Reading the interface of a minibinder against a SnoaL-like protein

The target is a SnoaL-like domain-containing protein from Hyphomicrobiales, and the sequence shown may be one domain of it. The binder is a 94-residue minibinder.

Target sequence: MFLQSAASCGKFWNYHRSSRLVAWRQMVKMMRSTEDVFEDHLRLRLDGDIEEDLRRNYAPDVILLTCNSNEAGHDAIRKSSLRLNDQMPEARFEFLSRQTRGQFALLIWRGTSPHFQAIDGADTFVIENGKIVFQSIHYRLLKPSVRQ

Starting binder: DELKKMLKRLELVLDAVEKGEPSVVEGGDEFSIRKNKDGTFDIIINRNARIFQLDDGDYILVLKDDDGEYNKFKMTKEELIEFLRELIEYAKKQ

Backbone model:
């Protein structure tokens, strides 16, 4: 039960078991390890659930840096995801290496599709307070060879 | 690691609230424990968690959830201390 009114000082919940559980769960989410956030992000990305990934794993002011982007916010991540999907519809992705240290994460990946192949894929992440606050993405697109 | 950072912050906040004394100022990481001129606490744990004290001595814990909504929990001093102690014990076991 969540109230957002500025007048809610007079409507604040008295602290009790159910409101304490809500507060507890929110604090515990901020304690998620870098590995936990990173692995949940990767799972949701493979499931194709970008909106849940954004909601659970991305800070609303996340910074995205790519060769085509210098942007912030969830919309930046959506646009990057749509760009990749347009380049490689129905792609199969392989996560070749996944590493974490401190607040940092690295993903090495590749993708195949009927249109383009993505090689040398590399994403880096900074994770803070249980959320991705920075991501960089780089990959090369190769057009499949067509023998005629 | 974010867990170790949070544990350290919670321990500092608990100590400050229990003793009624200030004041750790942490620049650059969005963490601070401050007292206002009227002696009430104003505490920033991180971007998503704040605690401030009301004139009646009770505390408000403010948490930003995954949907970007602010949730406010009014607690007595003793309730806040118990909550912080339990979070610290949880964090130590992880």
């Amino acid at each position: 039960m969540f109230l957002q009114s500025a007048a809610s000082c007079g409507k604040f919940w008295n602290y009790h078991r159910s409101s304490r559980l809500v507060a507890w769960r929110q604090m515990v989410k901020m304690m998620r390890s870098t590995e936990d956030v990173f692995e949940d992000h990767l799972r949701l990305r493979l499931d194709g659930d970008i909106e849940e990934d954004l909601r659970r794993n991305y800070a609303p002011d996340v910074i995205l840096l790519t060769c085509n982007s210098n942007e912030a916010g969830h919309d930046a991540i959506r646009k990057s995801s749509l760009r990749l999907n347009d380049q490689m519809p129905e792609a199969r992705f392989e996560f070749l290496s996944r590493q974490t240290r401190g607040q940092f994460a690295l993903l090495i990946w590749r993708g195949t599709s009927p249109h383009f192949q993505a090689i040398d894929g590399a994403d880096t992440f900074v994770i803070e307070n249980g959320k991705i606050v920075f991501q960089s993405i780089h990959y090369r697109l190769l057009k499949p060879s067509v023998r005629q | 690691d974010e867990l170790k950072k949070m544990l350290k912050r919670l321990e500092l906040v608990l100590d400050a609230v229990e003793k009624g004394e200030p004041s750790v100022v942490e620049g650059g990481d969005e963490f601070s424990i401050r007292k206002n001129k009227d002696g009430t606490f104003d505490i920033i744990i991180n971007r998503n968690a704040r605690i401030f004290q009301l004139d009646d001595g009770d505390y408000i814990l403010v948490l930003k959830d995954d949907d970007g909504e602010y949730n406010k929990f009014k607690m007595t001093k003793e309730e806040l201390i118990e909550f912080l102690r339990e979070l610290i014990e949880y964090a130590k076991k992880q």

The site centers on the target helix running from Ser19 to Met31, which displays Ala23, Trp24, Met27, Val28 and Met30. Nearby lie the target's Arg55, Pro60, Asp61 and Asn129. All structures and effects on binding here are computed, judged from predicted interfaces rather than measured. Each variant is compared with the parent sequence, the best design up to that point, and every substitution is in the binder.

E69L replaces Glu69, a strand residue with no steady target contact. According to the structural model, it leaves binding unaffected. Leucine finds no lasting partner either, which probably explains the indifference, and the substitution is not kept.

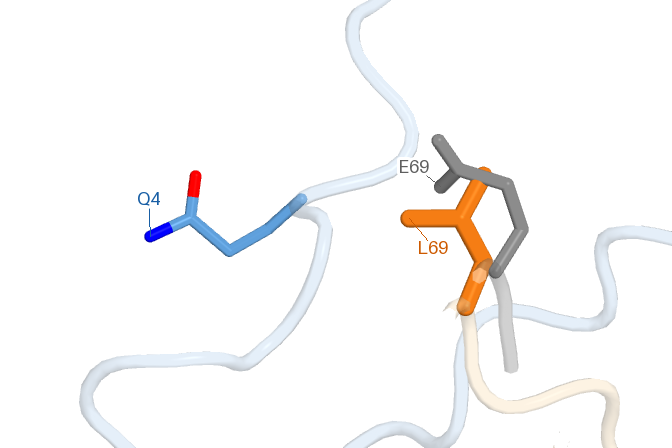
E69L near target Gln4, with the old side chain gray, the new one orange and target residues blue. In every panel, a dashed line is a polar contact in that particular model; some don't hold up in repeat predictions, and the text doesn't count them.

L10F enlarges Leu10, which sits in the binder's first helix and only grazes target Met27 and Met31. The variant is predicted to bind on par with the parent sequence. The ring rests against both methionines, but binder Leu87 loses its contact with Met31, so gain and loss may cancel. Leu10 stays.

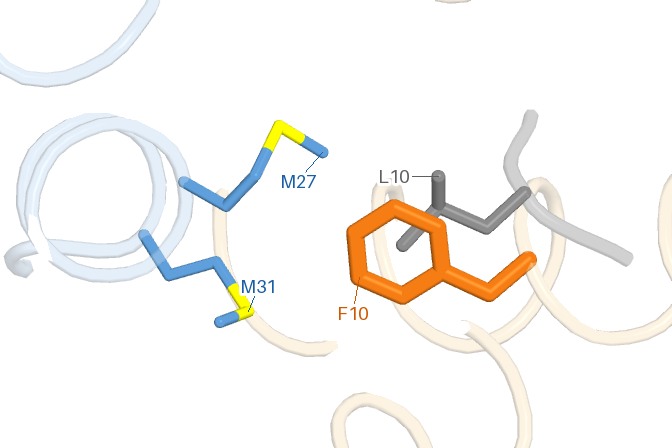
L10F with target Met27 and Met31.

E86Q neutralizes Glu86 in the second helix, which forms a salt bridge with target Arg20 and lies against Trp24. Relative to the parent sequence, the predicted association is about the same. Glutamine keeps the tryptophan contact without the salt bridge, suggesting that this charge pair contributes little. The parent is retained.

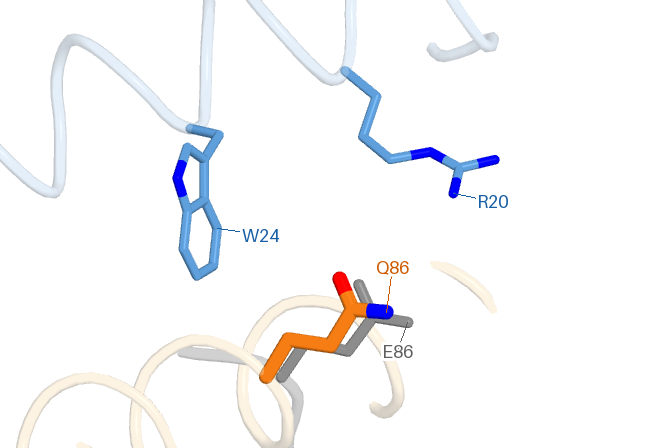
E86Q with target Arg20 and Trp24.

D1Y and D66N change two loop residues. Asp1 brushes target Ser33, while Asp66 forms salt bridges with target Lys29, Arg55 and Lys131. The variant's computed affinity probably stays level with the parent's. Tyr1 reaches target Gly102, and Asn66 touches only Lys131. The salt bridges seem dispensable, although new contacts could mask their loss. Neither substitution is kept.

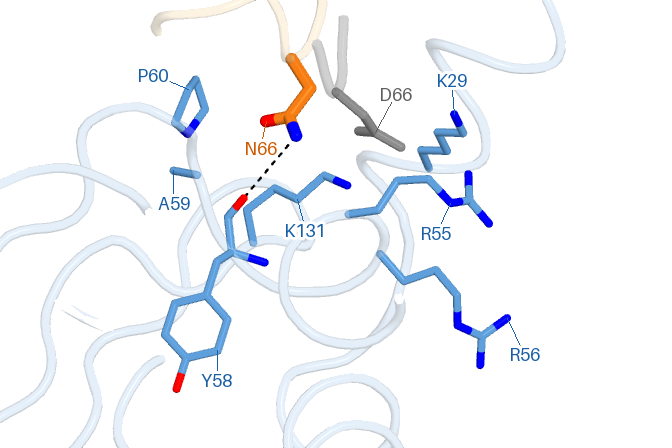
D66N with surrounding target residues, including Lys29, Arg55 and Lys131.

N48D and F73D introduce two carboxylates. Loop residue Asn48 touches target Met30, and strand residue Phe73 lies against target Trp13, Ser19, Val22 and Ala23. In silico, the pair should raise affinity. Asp48 still touches Met30, while Asp73 hydrogen-bonds to Ser19 and forms a salt bridge with target Arg20, which binder Glu86 releases. A small acid plausibly suits this polar end of the helix, but the credit cannot be divided. Both substitutions enter the parent sequence.

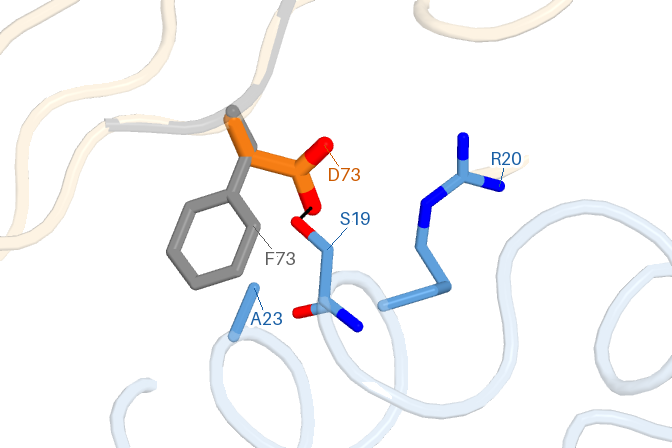
F73D with target Ser19, Arg20 and Ala23, the old binder laid onto the new pose.

E2I and L63Y alter Glu2, a first-helix residue hydrogen-bonded to the backbone of target Asn129, and Leu63, a strand residue nestled against target Ala23, Gln26 and Met27. With these modifications, predicted affinity falls sharply. The model cannot place the binder reliably. Isoleucine has no side-chain hydrogen bond to offer, and tyrosine may be too bulky, so either could be responsible. Both are discarded.

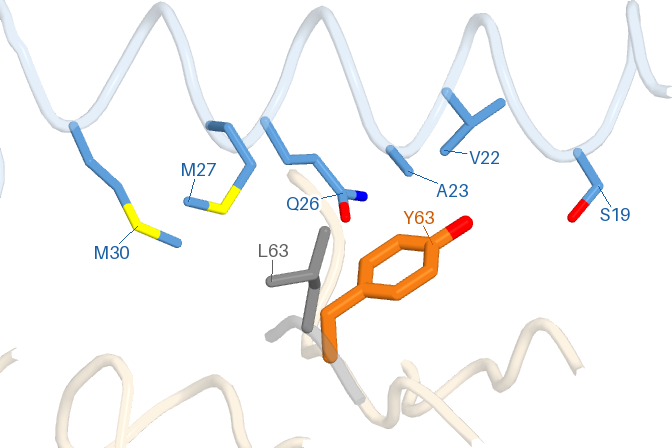
L63Y with target Ala23, Gln26 and Met27, the variant laid onto the earlier pose.

E79L and L87K both lie in the second helix. Glu79 scarcely reaches target Arg20, whereas Leu87 sits against target Trp24, Met27 and Met31. According to the structural model, the pair greatly decreases binding and is dropped. No dependable complex emerges. Burying a lysine charge among three hydrophobic side chains is the likelier cause, though it is not tested alone.

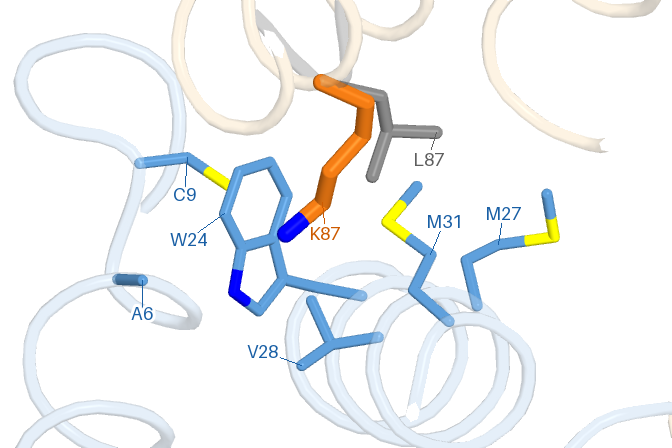
L87K with target Trp24, Met27 and Met31, the variant laid onto the earlier pose.

A49L and E82F enlarge Ala49, a strand residue touching target Met30, and Glu82, a second-helix residue without a steady target partner. The variant is expected to show weaker binding than the parent sequence. Leu49 contacts target Met27 instead of Met30, while Phe82 gains no partner. Crowding at position 49 is a reasonable suspicion, and the parent stands.

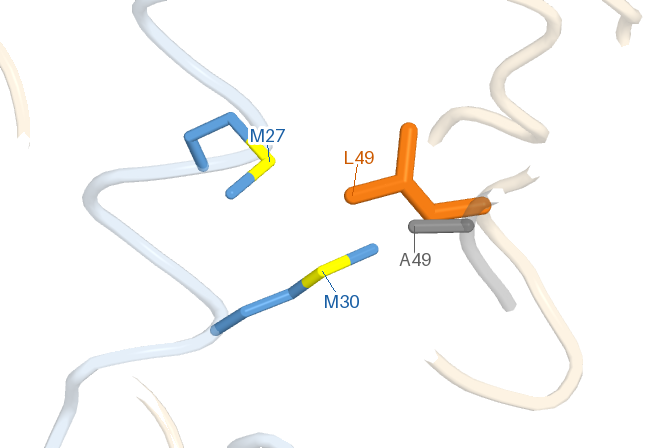
A49L with target Met27 and Met30.

F83Q replaces Phe83, whose ring extends from the second helix across target Arg20, Ala23, Trp24 and Met27. Relative to the parent sequence, it severely weakens the predicted association. The binder no longer has a well-defined placement. This lone substitution points directly to position 83, where a flexible, polar amide probably cannot replace a broad hydrophobic face. Phe83 stays.

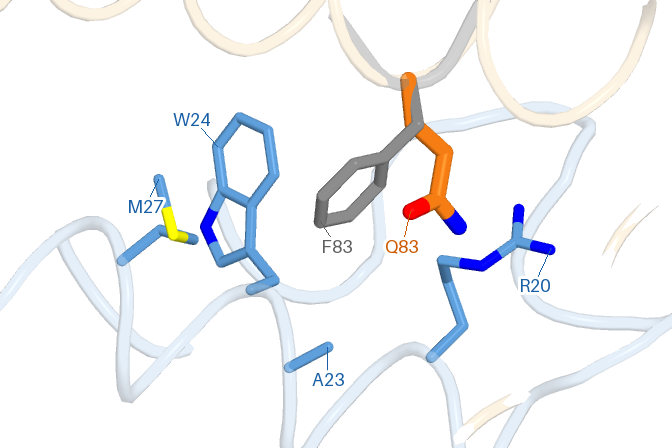
F83Q with target Arg20, Ala23, Trp24 and Met27, the variant laid onto the earlier pose.

D73N and Y90G change Asp73, the partner of target Ser19 and Arg20, and Tyr90, a second-helix residue covering target Trp24, Val28 and Met31. The variant's modelled affinity probably sinks below the parent's. Asn73 touches target Ala23 in place of its polar partners, and Gly90 makes no steady contact. Either loss could matter, and glycine may also loosen the helix. Neither is carried forward.

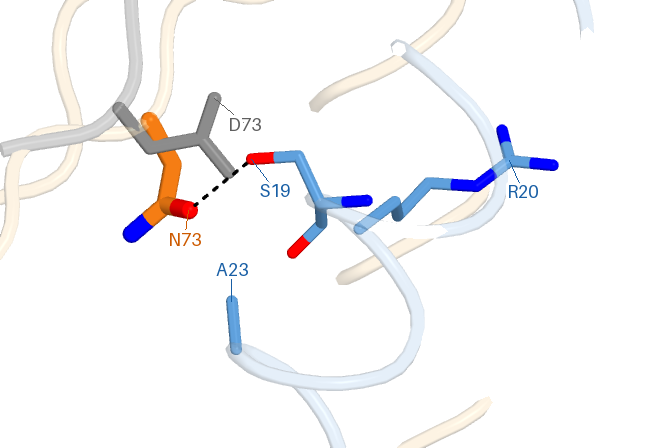
D73N with target Ser19, Arg20 and Ala23.

D66Q and Y90F remove the charge of Asp66, here paired with target Lys29 and Lys131, and the hydroxyl of Tyr90, which lies on target Trp24, Val28 and Met31. In silico, they should lower affinity substantially. The binder docks differently, with Phe90 against target Arg25, Val28 and Lys29, and Gln66 just reaching Met30. Since D66N was tolerated earlier, the hydroxyl may matter, but the contacts do not explain the shift. The parent remains.

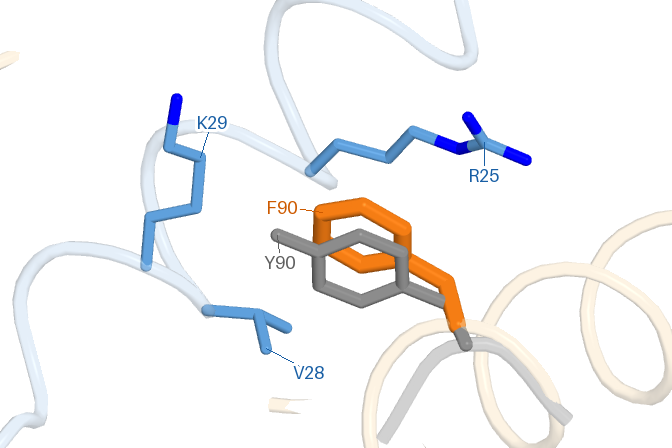
Y90F with target Arg25, Val28 and Lys29, the old binder laid onto the new pose.

I45W and A49K add bulk to neighboring strands, where Ile45 lightly touches target Met27 and Ala49 meets target Met30. With this pair, predicted affinity falls steeply. Trp45 contacts both methionines and Lys49 contacts target Gln26 and Met30, but binder Met6 loses Met27 and binder Asn46 loses its hydrogen bond to target Asn129. The larger side chains appear to displace existing interactions, and both are rejected.

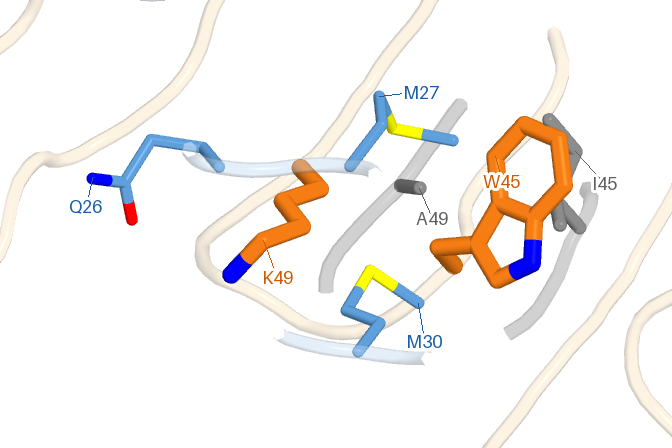
A49K and I45W with target Gln26, Met27 and Met30.

K5S shortens Lys5, a first-helix residue with no steady target contact, and D48N restores asparagine beside target Met30. According to the structural model, binding decreases drastically, so neither is kept. No convincing arrangement of the complex is found. This hints that Asp48 contributed to the earlier gain, although its methionine contact does not explain why, and serine could instead be destabilizing the helix.

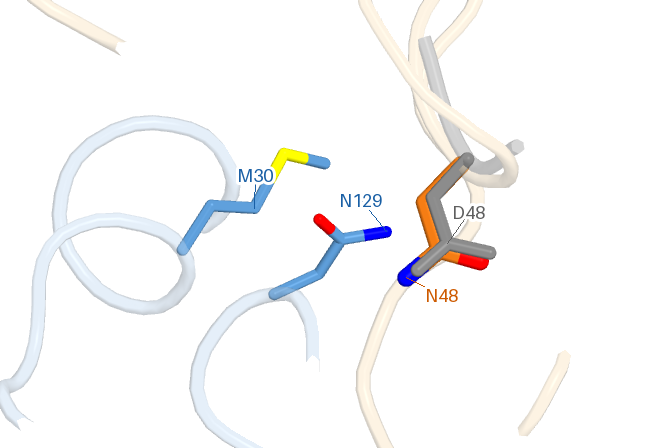
D48N with target Met30 and Asn129, the variant laid onto the earlier pose.

A49Q changes only Ala49, the small neighbor of target Met30. The variant is expected to bind more weakly than the parent sequence. Gln49 still touches Met30 and polar contacts appear elsewhere, but binder Met6 again loses target Met27. Hydrophobic, charged and neutral polar replacements have now all accompanied a decline, suggesting that size is the problem. Ala49 stays.

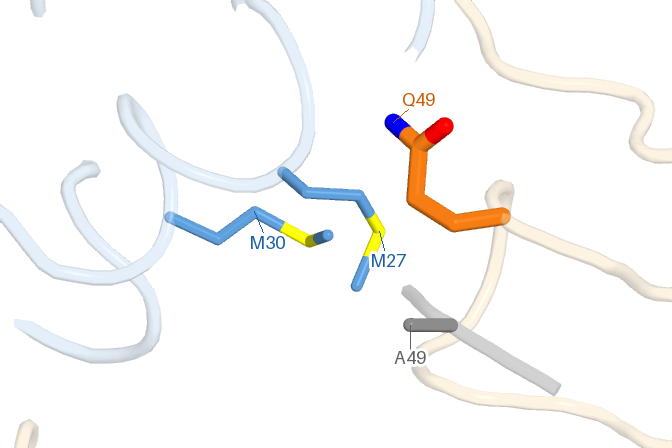
A49Q with target Met27 and Met30.

E82R reverses the charge of Glu82, which has no lasting contact with the target. Relative to the parent sequence, the predicted association is essentially unaltered, and the substitution is set aside. Arginine also finds no partner. Such tolerance makes A49L the likelier cause of the decline seen alongside E82F.

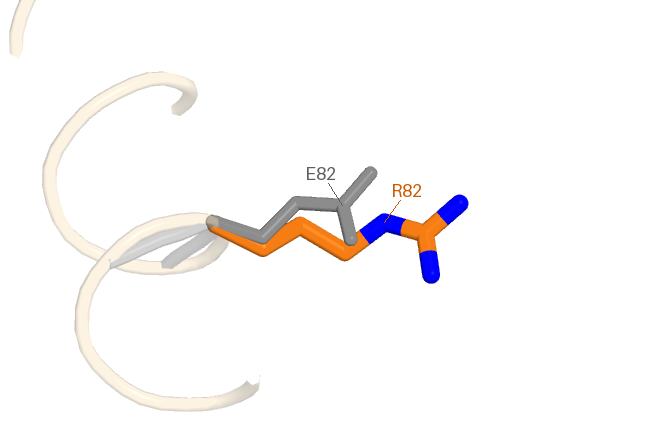
E82R, the old binder laid onto the new pose, with no target residue close enough to draw.

K64R replaces Lys64, a strand residue that only skims target Gln26, Pro60 and Asp61. The variant's predicted affinity probably rises above the parent's. Arg64 lies against Pro60 and forms a salt bridge with Asp61, though binder Leu63 loses Gln26. The charge is unchanged, so the longer reach and flat guanidinium group likely account for the gain. K64R joins the parent sequence.

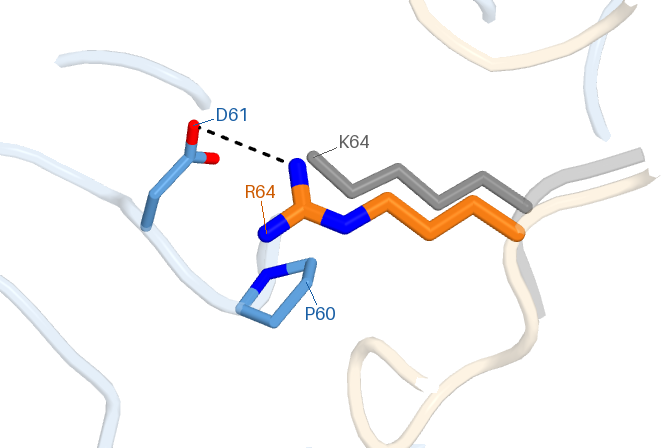
K64R with target Pro60 and Asp61.

D66A and E69L remove two acids: Asp66, which pairs with target Lys29, Arg55 and Lys131, and Glu69, which has no steady partner. In silico, the combination should raise affinity. Ala66 gives up the salt bridges but still touches Arg55, Leu69 remains unengaged, and binder Leu63 regains target Gln26. E69L alone was neutral in an earlier parent, making D66A the likelier contributor, perhaps because a small side chain lets the loop settle. Both are kept.

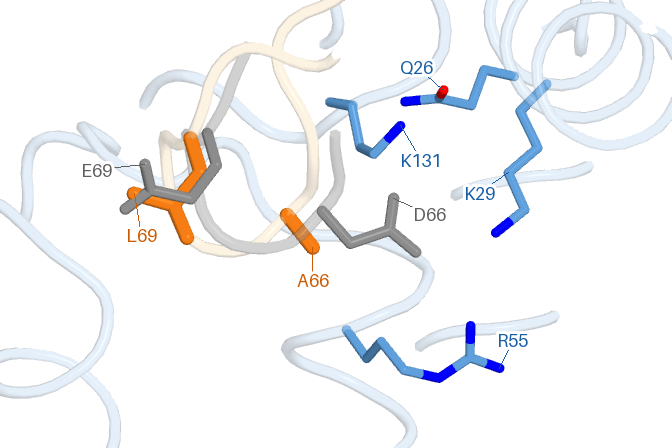
D66A and E69L with target Gln26, Lys29, Arg55 and Lys131.

This variant is the best design overall, carrying N48D, K64R, D66A, E69L and F73D. Its interface is modelled with confidence, and it is predicted to bind far better than the starting binder.

Final binder: DELKKMLKRLELVLDAVEKGEPSVVEGGDEFSIRKNKDGTFDIIINRDARIFQLDDGDYILVLRDADGLYNKDKMTKEELIEFLRELIEYAKKQ

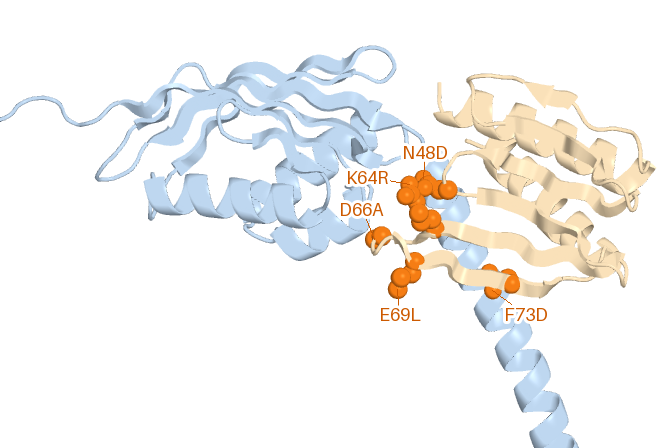
The final complex, with the target pale blue, the binder pale orange and side chains that differ from the start as orange spheres.

The predictions favor a binder that covers the target's Trp24, Met27, Val28 and Met31 with hydrophobic side chains. Binder Phe83 has the clearest support, while the evidence for Leu87, Tyr90 and Leu63 comes from paired substitutions. Beside target Met30, binder position 49 should stay small, and aspartate appears preferable at 48.

Around that core, the predictions favor arginine at binder position 64 for target Pro60 and Asp61, aspartate at 73 for target Ser19, and probably alanine at 66 against target Arg55. Binder Glu2 retains its hydrogen bond to target Asn129. Salt bridges from positions 66 and 86 seem expendable, and positions 69 and 82 appear tolerant. The changes to avoid are polar or charged side chains in the hydrophobic core and extra bulk beside target Met30.